The starting design is a nanobody (VHH) directed against a Gp138 N-terminal domain-containing phage protein from Pseudomonadota.

Target sequence: MTLRGVEITIAANEARLQGLRDLLLDVGSGTACVRFFADAERPAFGEASALPMLVELPLAKPCGEIVAGRLRLLARDAAGAMILESGIATWGRIVSAAGALVMDVDVSAEGGDGQIQIPDSTQLYAGGYLTLAPTSYIE

Starting design: QVQLQESGGGLVQAGGSLRLSCVASGRDYRIIDAVWFRQAPGKERKFVAAILNGRTHYAESVKGRFTISRDNAKNTVHLQMNSLKPEDTAVYYCHSRDFDSGEEYWGKGTQVTVSS

Structure prediction before any mutation:
Amino acid sequence: MTLRGVEITIAANEARLQGLRDLLLDVGSGTACVRFFADAERPAFGEASALPMLVELPLAKPCGEIVAGRLRLLARDAAGAMILESGIATWGRIVSAAGALVMDVDVSAEGGDGQIQIPDSTQLYAGGYLTLAPTSYIE
Amino acid sequence: QVQLQESGGGLVQAGGSLRLSCVASGRDYRIIDAVWFRQAPGKERKFVAAILNGRTHYAESVKGRFTISRDNAKNTVHLQMNSLKPEDTAVYYCHSRDFDSGEEYWGKGTQVTVSS
């Protein structure tokens, strides 16, 4: 099935992204975060991973900047989050500051096709630290 | 100069309990996020339990048996270990990081031995 595309103004796209950030992701007492998983294929949206979470990365508050029509996600801590389990990160679950599921995304190394990108490699080692590449964005 | 110090390890029979403690020694360091790892001889270090971003996380092998908690007044993190099994035998390490400075702190570890 092919759906007809929607064309929007720059202002409308910015408003959509501001709504996602301000009204969904940042709502709650904590921060939004990205939970990283190693499943070879991402589960159906909302379904649990068959594998342990590799790392939970808190996002800043606000969780990102709207730059060039994209929401660029920012980690809360520049040094990143401690990795709990070793594995190859393939996908992430973004939850709001209130802990509510907002989206599931693909993960790749910087320069790949993932919405969330990791600077050097998607291979993670327990005890190390994970940070976001600056190319981690939602359109 | 900051050192995490684990305590509470020891020898216990299967089915028993131990309570590990982790405290920062030296300077003014407040433990906010903390992780327990364990390492058996000849094996990789493995995640056990964590308090991160106000939430607790557990390895599958310890869920329902282990509880991590933080005592802010005493700047101490605890790991309550119940229903211990021989496979829980390991050196247990506490880890924390100061997000302001980026400094990582590890303890020297405390031995837990569970006899069958």
């Amino acid at each position: 099935m092919t759906l007809r595309g929607v064309e929007i103004t720059i202002a409308a796209n910015e408003a959509r992204l501001q709504g996602l950030r301000d009204l969904l992701l940042d709502v709650g007492s904590g921060t939004a975060c990205v939970r990283f998983f190693a499943d070879a294929e991402r589960p159906a949206f909302g379904e649990a991973s068959a594998l342990p979470m590799l790392v939970e990365l808190p996002l800043a508050k606000p969780c990102g900047e709207i730059v060039a029509g994209r929401l660029r996600l920012l980690a809360r801590d520049a040094a990143g989050a401690m990795i709990l389990e070793s594995g190859i990160a393939t996908w992430g679950r973004i939850v709001s500051a209130a802990g509510a599921l907002v989206m599931d995304v693909d993960v790749s190394a910087e320069g790949g096709d993932g919405q969330i990108q990791i600077p050097d490699s998607t291979q993670l080692y327990a005890g190390g630290y994970l940070t976001l590449a600056p190319t981690s964005y939602i359109e | 100069q900051v050192q995490l110090q684990e305590s509470g390890g020891g020898l216990v029979q299967a089915g028993g309990s131990l309570r590990l403690s982790c405290v920062a020694s030296g300077r003014d360091y407040r433990i906010i996020d903390a992780v327990w790892f364990r390492q058996a001889p000849g094996k990789e270090r493995k995640f056990v339990a964590a308090i991160l971003n106000g939430r607790t996380h557990y390895a599958e092998s310890v869920k329902g048996r282990f509880t991590i908690s933080r005592d802010n007044a005493k700047n101490t993190v605890h790991l309550q270990m119940n229903s211990l099994k021989p496979e829980d035998t390991a050196v247990y390490y506490c880890h924390s990081r100061d997000f302001d400075s980026g400094e990582e702190y590890w303890g020297k570890g405390t031995q837990v031995t569970v006899s069958s």

Numbering is sequential along each chain, not by an antibody scheme. All structures and binding changes here are computed, not measured in the lab.

The binder's V35, F37, F47, L52, H95 and W106 cover a hydrophobic patch around target M82 and L84. In CDR1, D33 forms a salt bridge with target R76. CDR2 faces target R35, M53, E56 and P58, while CDR3 lies along the target's D77–G80 loop and Y129.

## Step 1: positions 33 and 97

Given D to S at position 33 and R to K at position 97, the variant is expected to bind far more weakly than the starting design, the first incumbent. No reliable pose emerges. Serine cannot keep the salt bridge to target R76, and lysine may not reproduce arginine's hydrogen bonds to the backbone of target A79 and G80. Either could be responsible.

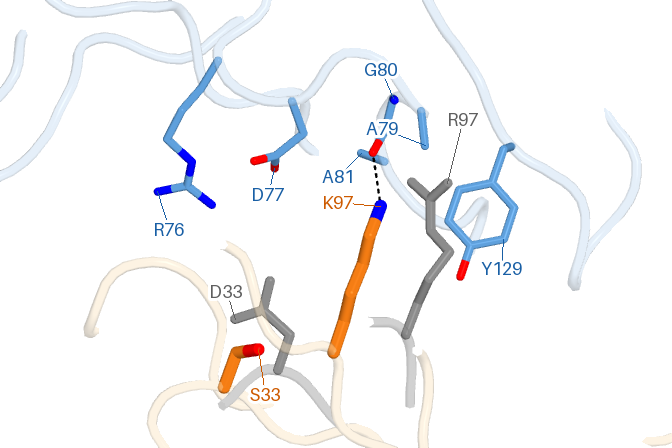
D to S at 33 and R to K at 97 near target R76, A79 and G80, with old side chains gray, new ones orange and target residues blue. Here and below, any dashes link polar atoms that lie close in one sampled model; the text goes by what most predictions agree on, which may be fewer bonds.

## Step 2: positions 32 and 101

Mutating I to T at position 32 and S to T at position 101 leaves predicted binding about unchanged. Neither position, in CDR1 and CDR3 respectively, holds a steady target contact before or after. The incumbent stays.

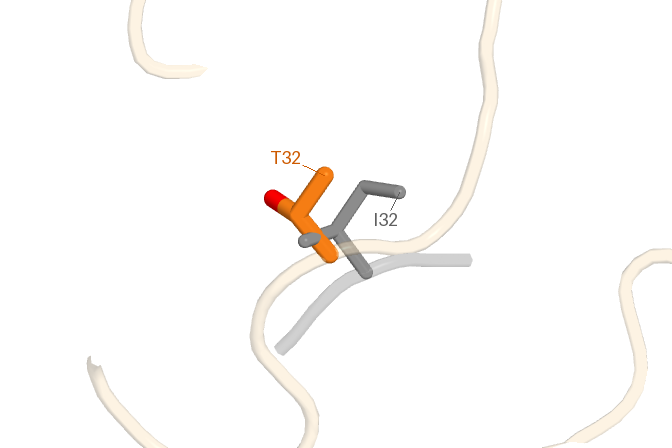
I to T at 32, with no target residue close enough to draw.

## Step 3: position 97

The predicted affinity conferred by R to Y at position 97 trails the incumbent's by far, and the pose becomes uncertain. Arginine rests on target A79 and Y129 while donating hydrogen bonds to the loop backbone, a combination that a rigid, uncharged ring probably cannot match.

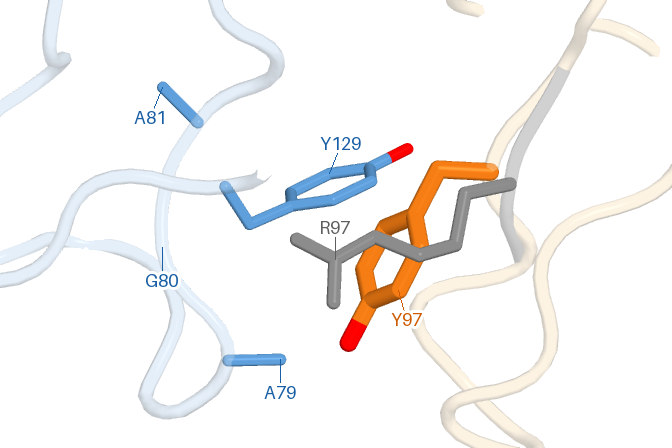
R to Y at 97, laid onto the earlier pose, beside target A79, G80 and Y129.

## Step 4: positions 32 and 52

Given I to M at position 32 and L to V at position 52, the variant is expected to surpass the incumbent in binding. Binder M32 has no steady contact, while position 52 trades target L84 for E56 and P58. The smaller valine may seat CDR2 better, though neither mutation is tested alone. Both are carried forward.

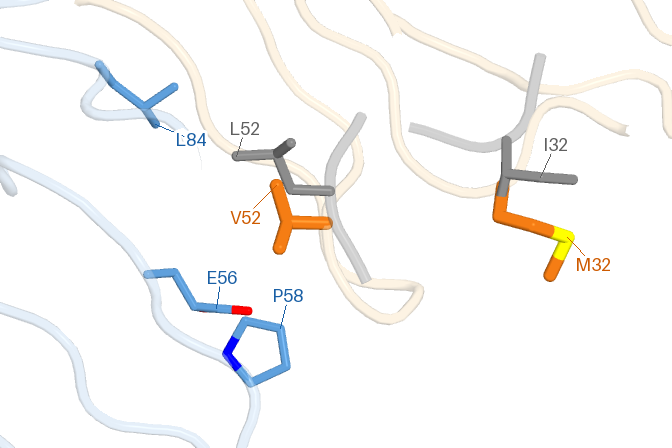
I to M at 32 and L to V at 52, with target E56, P58 and L84.

## Step 5: positions 53 and 55

Mutating N to Y at position 53 and R to N at position 55 greatly weakens predicted binding, leaving no dependable pose. In the incumbent, N53 hydrogen-bonds to target T31 and lies against P58, while R55 pairs with target E56 and bonds to the S96 backbone. A bulky ring and a lost charge could each disrupt this network.

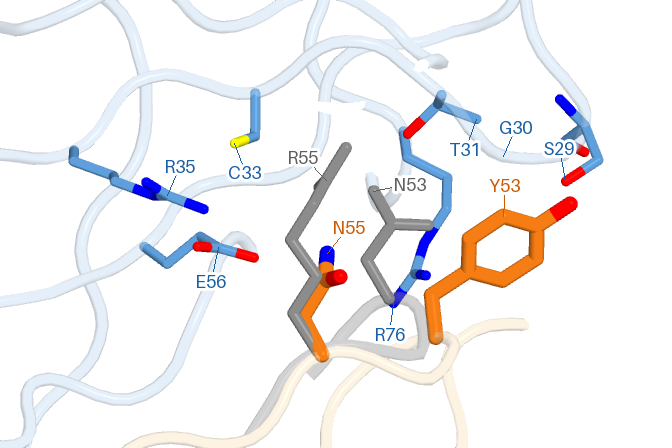
N to Y at 53 and R to N at 55, laid onto the earlier pose, near target T31, R35 and E56.

## Step 6: position 57

The modelled affinity conferred by H to Y at position 57 trails the incumbent's. Tyrosine keeps histidine's contact with target M53 and its hydrogen bond to E56, and adds packing against E56, so the contacts do not explain the decline.

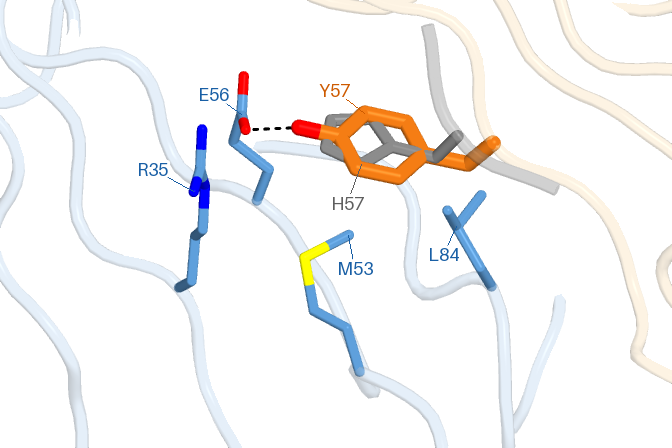
H to Y at 57, with target R35, M53, E56 and L84.

## Step 7: positions 55 and 104

Given R to G at position 55 and E to Q at position 104, the variant is expected to bind less well than the incumbent. Glycine gives up the bonds to target E56 and S96, plausibly the main cost, whereas Q104 still touches target Y129. Elsewhere, binder R97 gains a hydrogen bond to the target's G80 backbone, and F99 leaves target D77.

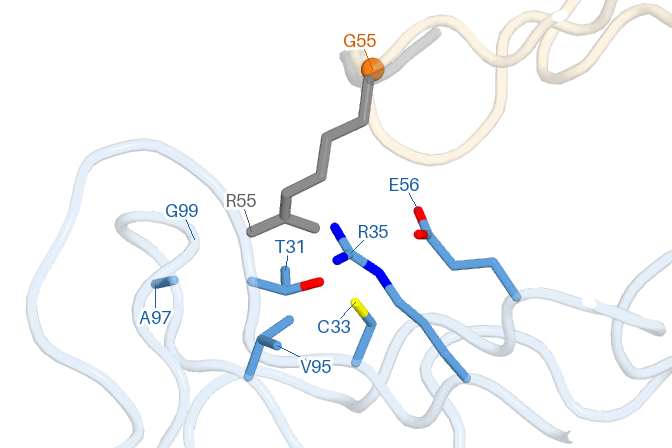
R to G at 55, near target C33, R35 and E56.

## Step 8: positions 53 and 97

Mutating N to V at position 53 and R to L at position 97 sharply weakens predicted binding, and the binder cannot be placed with confidence. Neither hydrophobic side chain can supply the former hydrogen bonds, to target T31 and the A79 backbone respectively.

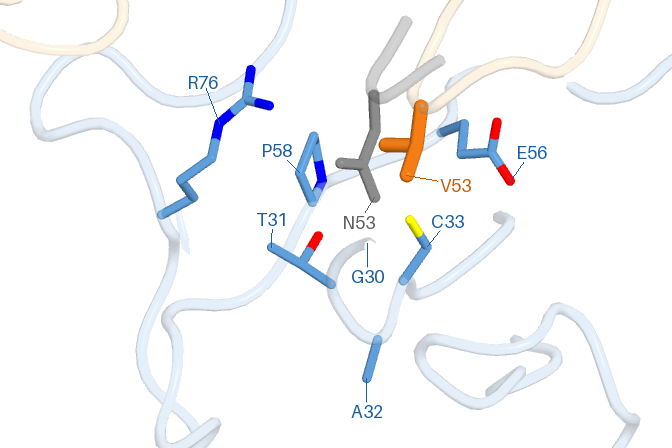
N to V at 53, near target T31, E56 and P58.

## Step 9: position 57

The computed affinity conferred by H to A at position 57 falls far below the incumbent's, with no trustworthy pose. Alanine is probably too short to reach target M53, and its side chain cannot hydrogen-bond to E56.

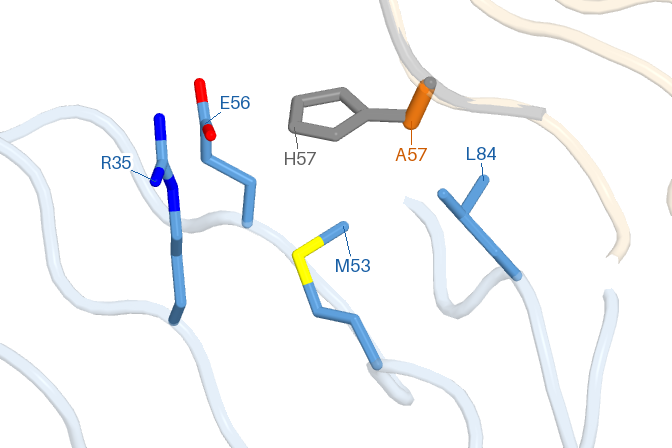
H to A at 57, laid onto the earlier pose, near target M53 and E56.

## Step 10: position 55

Given R to H at position 55, the variant is expected to bind far better than the incumbent, and it takes over. Arginine pairs with target E56 but brings its positive charge close to target R35. Histidine hydrogen-bonds to both and rests against E56. Being mostly neutral, it likely relieves the repulsion while keeping polar contacts that glycine cannot offer.

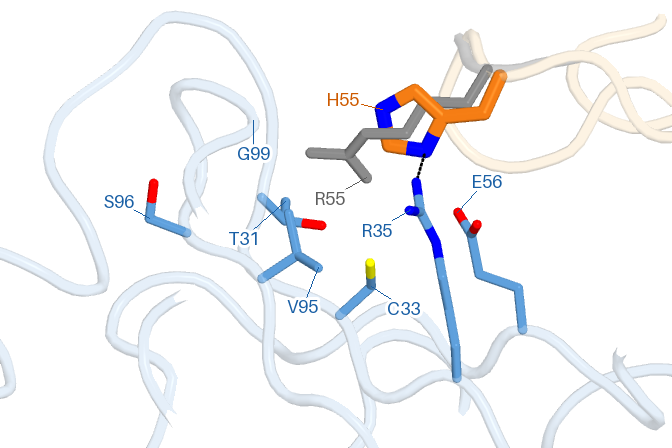
R to H at 55, with target R35, E56 and S96.

## Step 11: positions 57 and 104

Mutating H to Y at position 57 and E to G at position 104 greatly strengthens predicted binding, and both are carried forward. Tyrosine now hydrogen-bonds to target R35 as well as E56, and packs against M53, E56 and L84. G104 only grazes target Y129. Binder M32 reaches target R76 and F37 reaches A126 and G127, although N53, H55 and R97 each lose a contact.

The same tyrosine lowers predicted affinity in step 6, so its value may depend on the neighbouring H55, or the gain may owe much to G104.

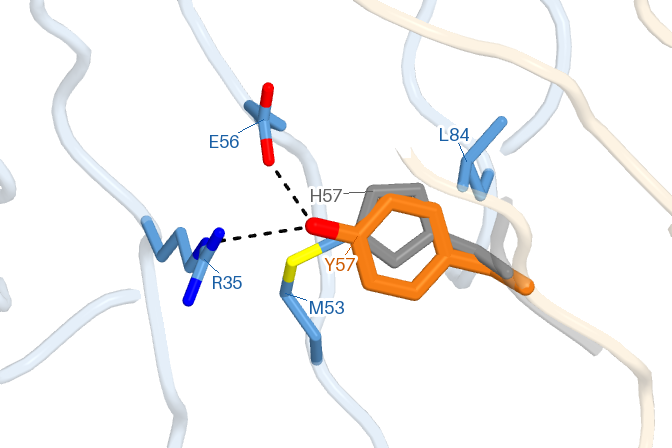
H to Y at 57, with target R35, M53, E56 and L84.

## Step 12: positions 50 and 53

The predicted affinity conferred by A to Y at position 50 and N to L at position 53 lies far below the incumbent's, and no convincing pose remains. Binder A50 sits against target L84, where tyrosine may not fit. Leucine cannot keep N53's hydrogen bonds to target E56 and the T31 backbone.

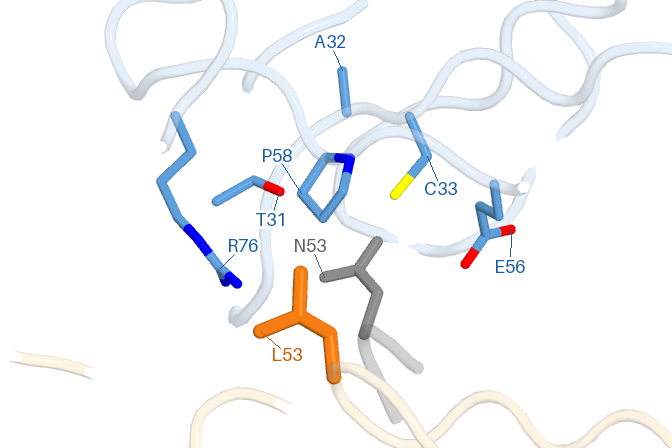
N to L at 53, near target T31, E56 and P58.

## Step 13: positions 33 and 102

Given D to E at position 33 and G to S at position 102, the variant is expected to fall short of the incumbent in binding. E33 keeps the salt bridge to target R76 and stays near the like-charged D77, which position 102 still only brushes. The contacts offer no explanation.

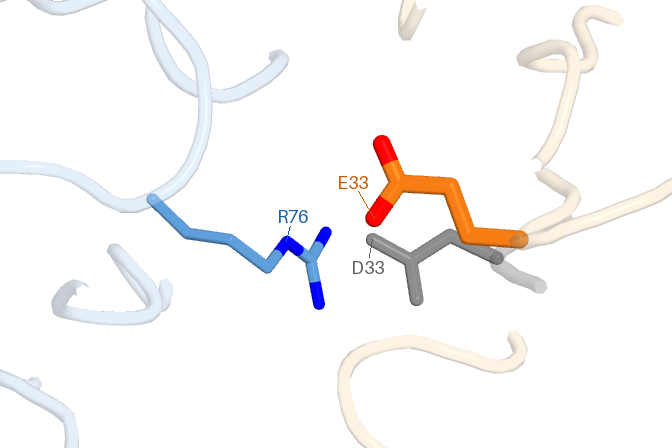
D to E at 33, beside target R76.

## Step 14: positions 33 and 102

Mutating D to E at position 33 and G to D at position 102 weakens predicted binding. E33 again pairs with target R76, and D102 gains contact with target A78 and A79, but binder H55 loses its hydrogen bond to target R35. The glutamate shared with step 13 is a suspect, though it is not isolated.

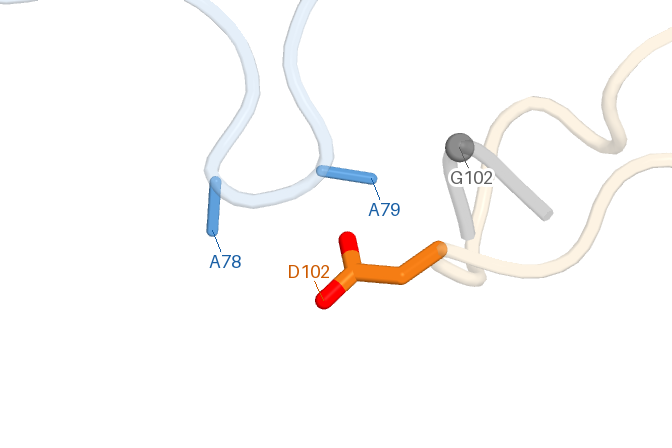
G to D at 102, with the old binder laid onto the new pose, beside target A78 and A79.

## Step 15: position 53

The modelled affinity conferred by N to L at position 53 trails the incumbent's by far, without a credible pose. This mutation is thus enough to account for step 12, leaving the effect of Y50 unknown. Leucine resembles asparagine in size, which points to the lost hydrogen bonds to target T31 and E56.

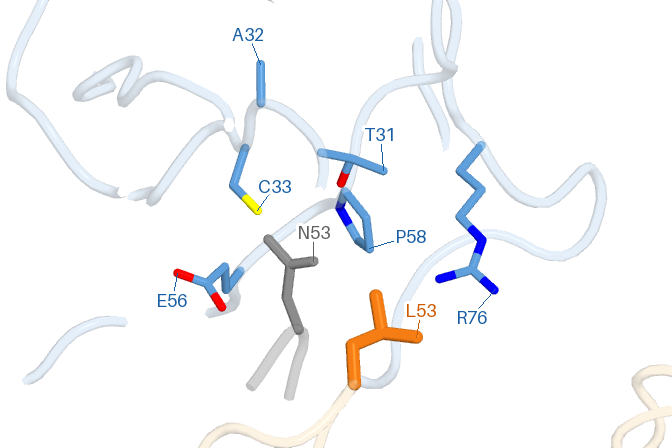
N to L at 53, with target T31, E56, P58 and R76.

## Step 16: positions 57 and 104

Given Y to F at position 57 and G to M at position 104, the variant is expected to roughly equal the incumbent in binding and is not kept. Phenylalanine preserves the ring's packing but loses the hydrogen bonds to target R35 and E56. Methionine adds contact with target A79, M82 and Y129, while binder F37 and W106 leave M82. Either the hydroxyl matters little or the changes offset each other.

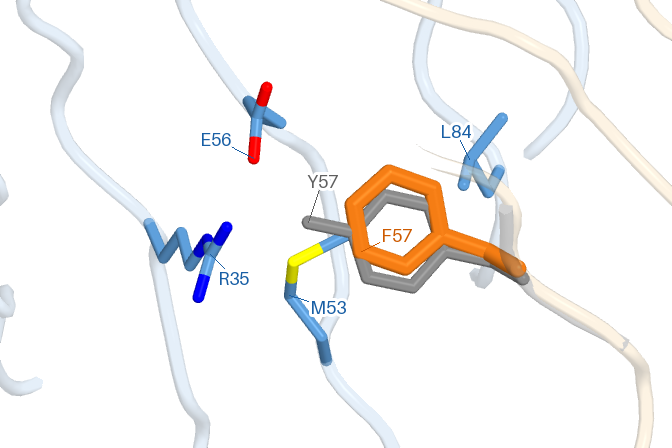
Y to F at 57, with target R35, M53, E56 and L84.

## Step 17: positions 33 and 57

Mutating D to E at position 33 and Y to R at position 57 greatly weakens predicted binding. E33 retains its pairing with target R76. R57 forms a salt bridge with target E56 but loses L84 and approaches R35, probably recreating the repulsion relieved in step 10. Binder M32, A50 and V52 also lose contacts.

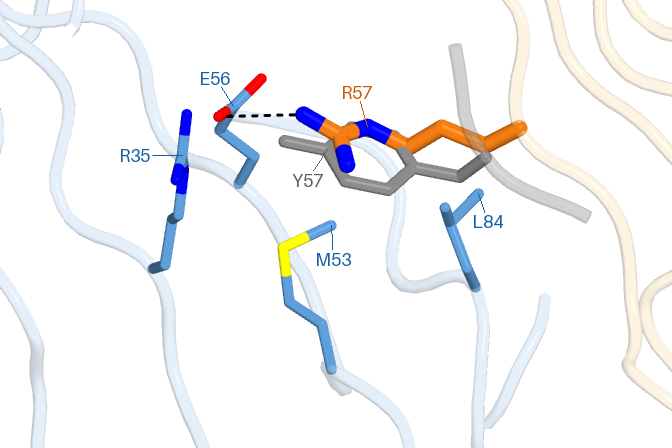
Y to R at 57, with target R35, M53, E56 and L84.

## Step 18: positions 33 and 53

The computed affinity conferred by D to E at position 33 and N to D at position 53 is far below the incumbent's, and the pose is unresolved. Aspartate lacks asparagine's hydrogen-bond donor and would place a negative charge by target E56. E33 may also contribute.

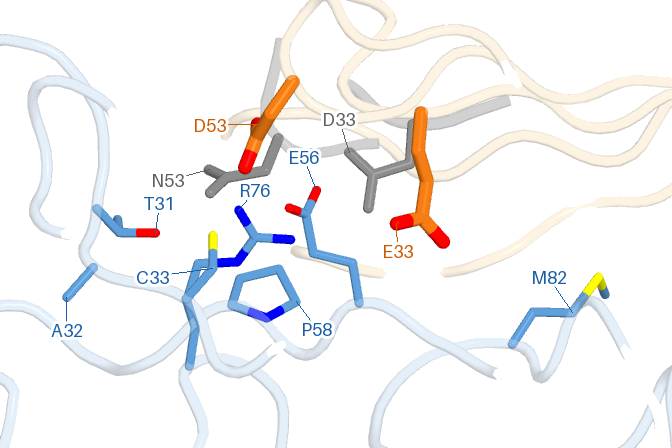
D to E at 33 and N to D at 53, near target T31, E56 and R76.

## What the predictions favor

The best design comes from step 11. It carries M32, V52, H55, Y57 and G104, has a confidently modelled interface, and is predicted to bind far better than the starting design.

Final design: QVQLQESGGGLVQAGGSLRLSCVASGRDYRIMDAVWFRQAPGKERKFVAAIVNGHTYYAESVKGRFTISRDNAKNTVHLQMNSLKPEDTAVYYCHSRDFDSGEGYWGKGTQVTVSS

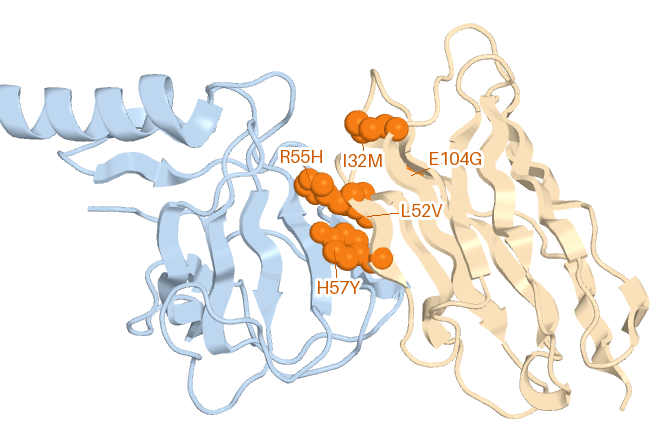
The final complex, with the target pale blue, the binder pale orange and side chains that differ from the start as orange spheres.

The predictions favor hydrophobic cover over target M82 and L84, supplied here by binder V35, F37, F47, A50, H95 and W106. Facing target R35 and E56, they favor largely neutral rings that can hydrogen-bond to both charges: histidine at 55 and, alongside it and G104, tyrosine at 57. Phenylalanine at 57 is tolerated together with M104. Valine at 52 rests against target E56 and P58.

Three binder residues appear best left alone, as every variant altering them is predicted to bind worse: N53 for its hydrogen bonds to target T31 and E56, R97 for the target's D77–G80 loop, and D33 for target R76, although D33 is never mutated by itself. The features to avoid are positive charge beside target R35, very small side chains at 55 or 57, and hydrophobic or acidic replacements at 53.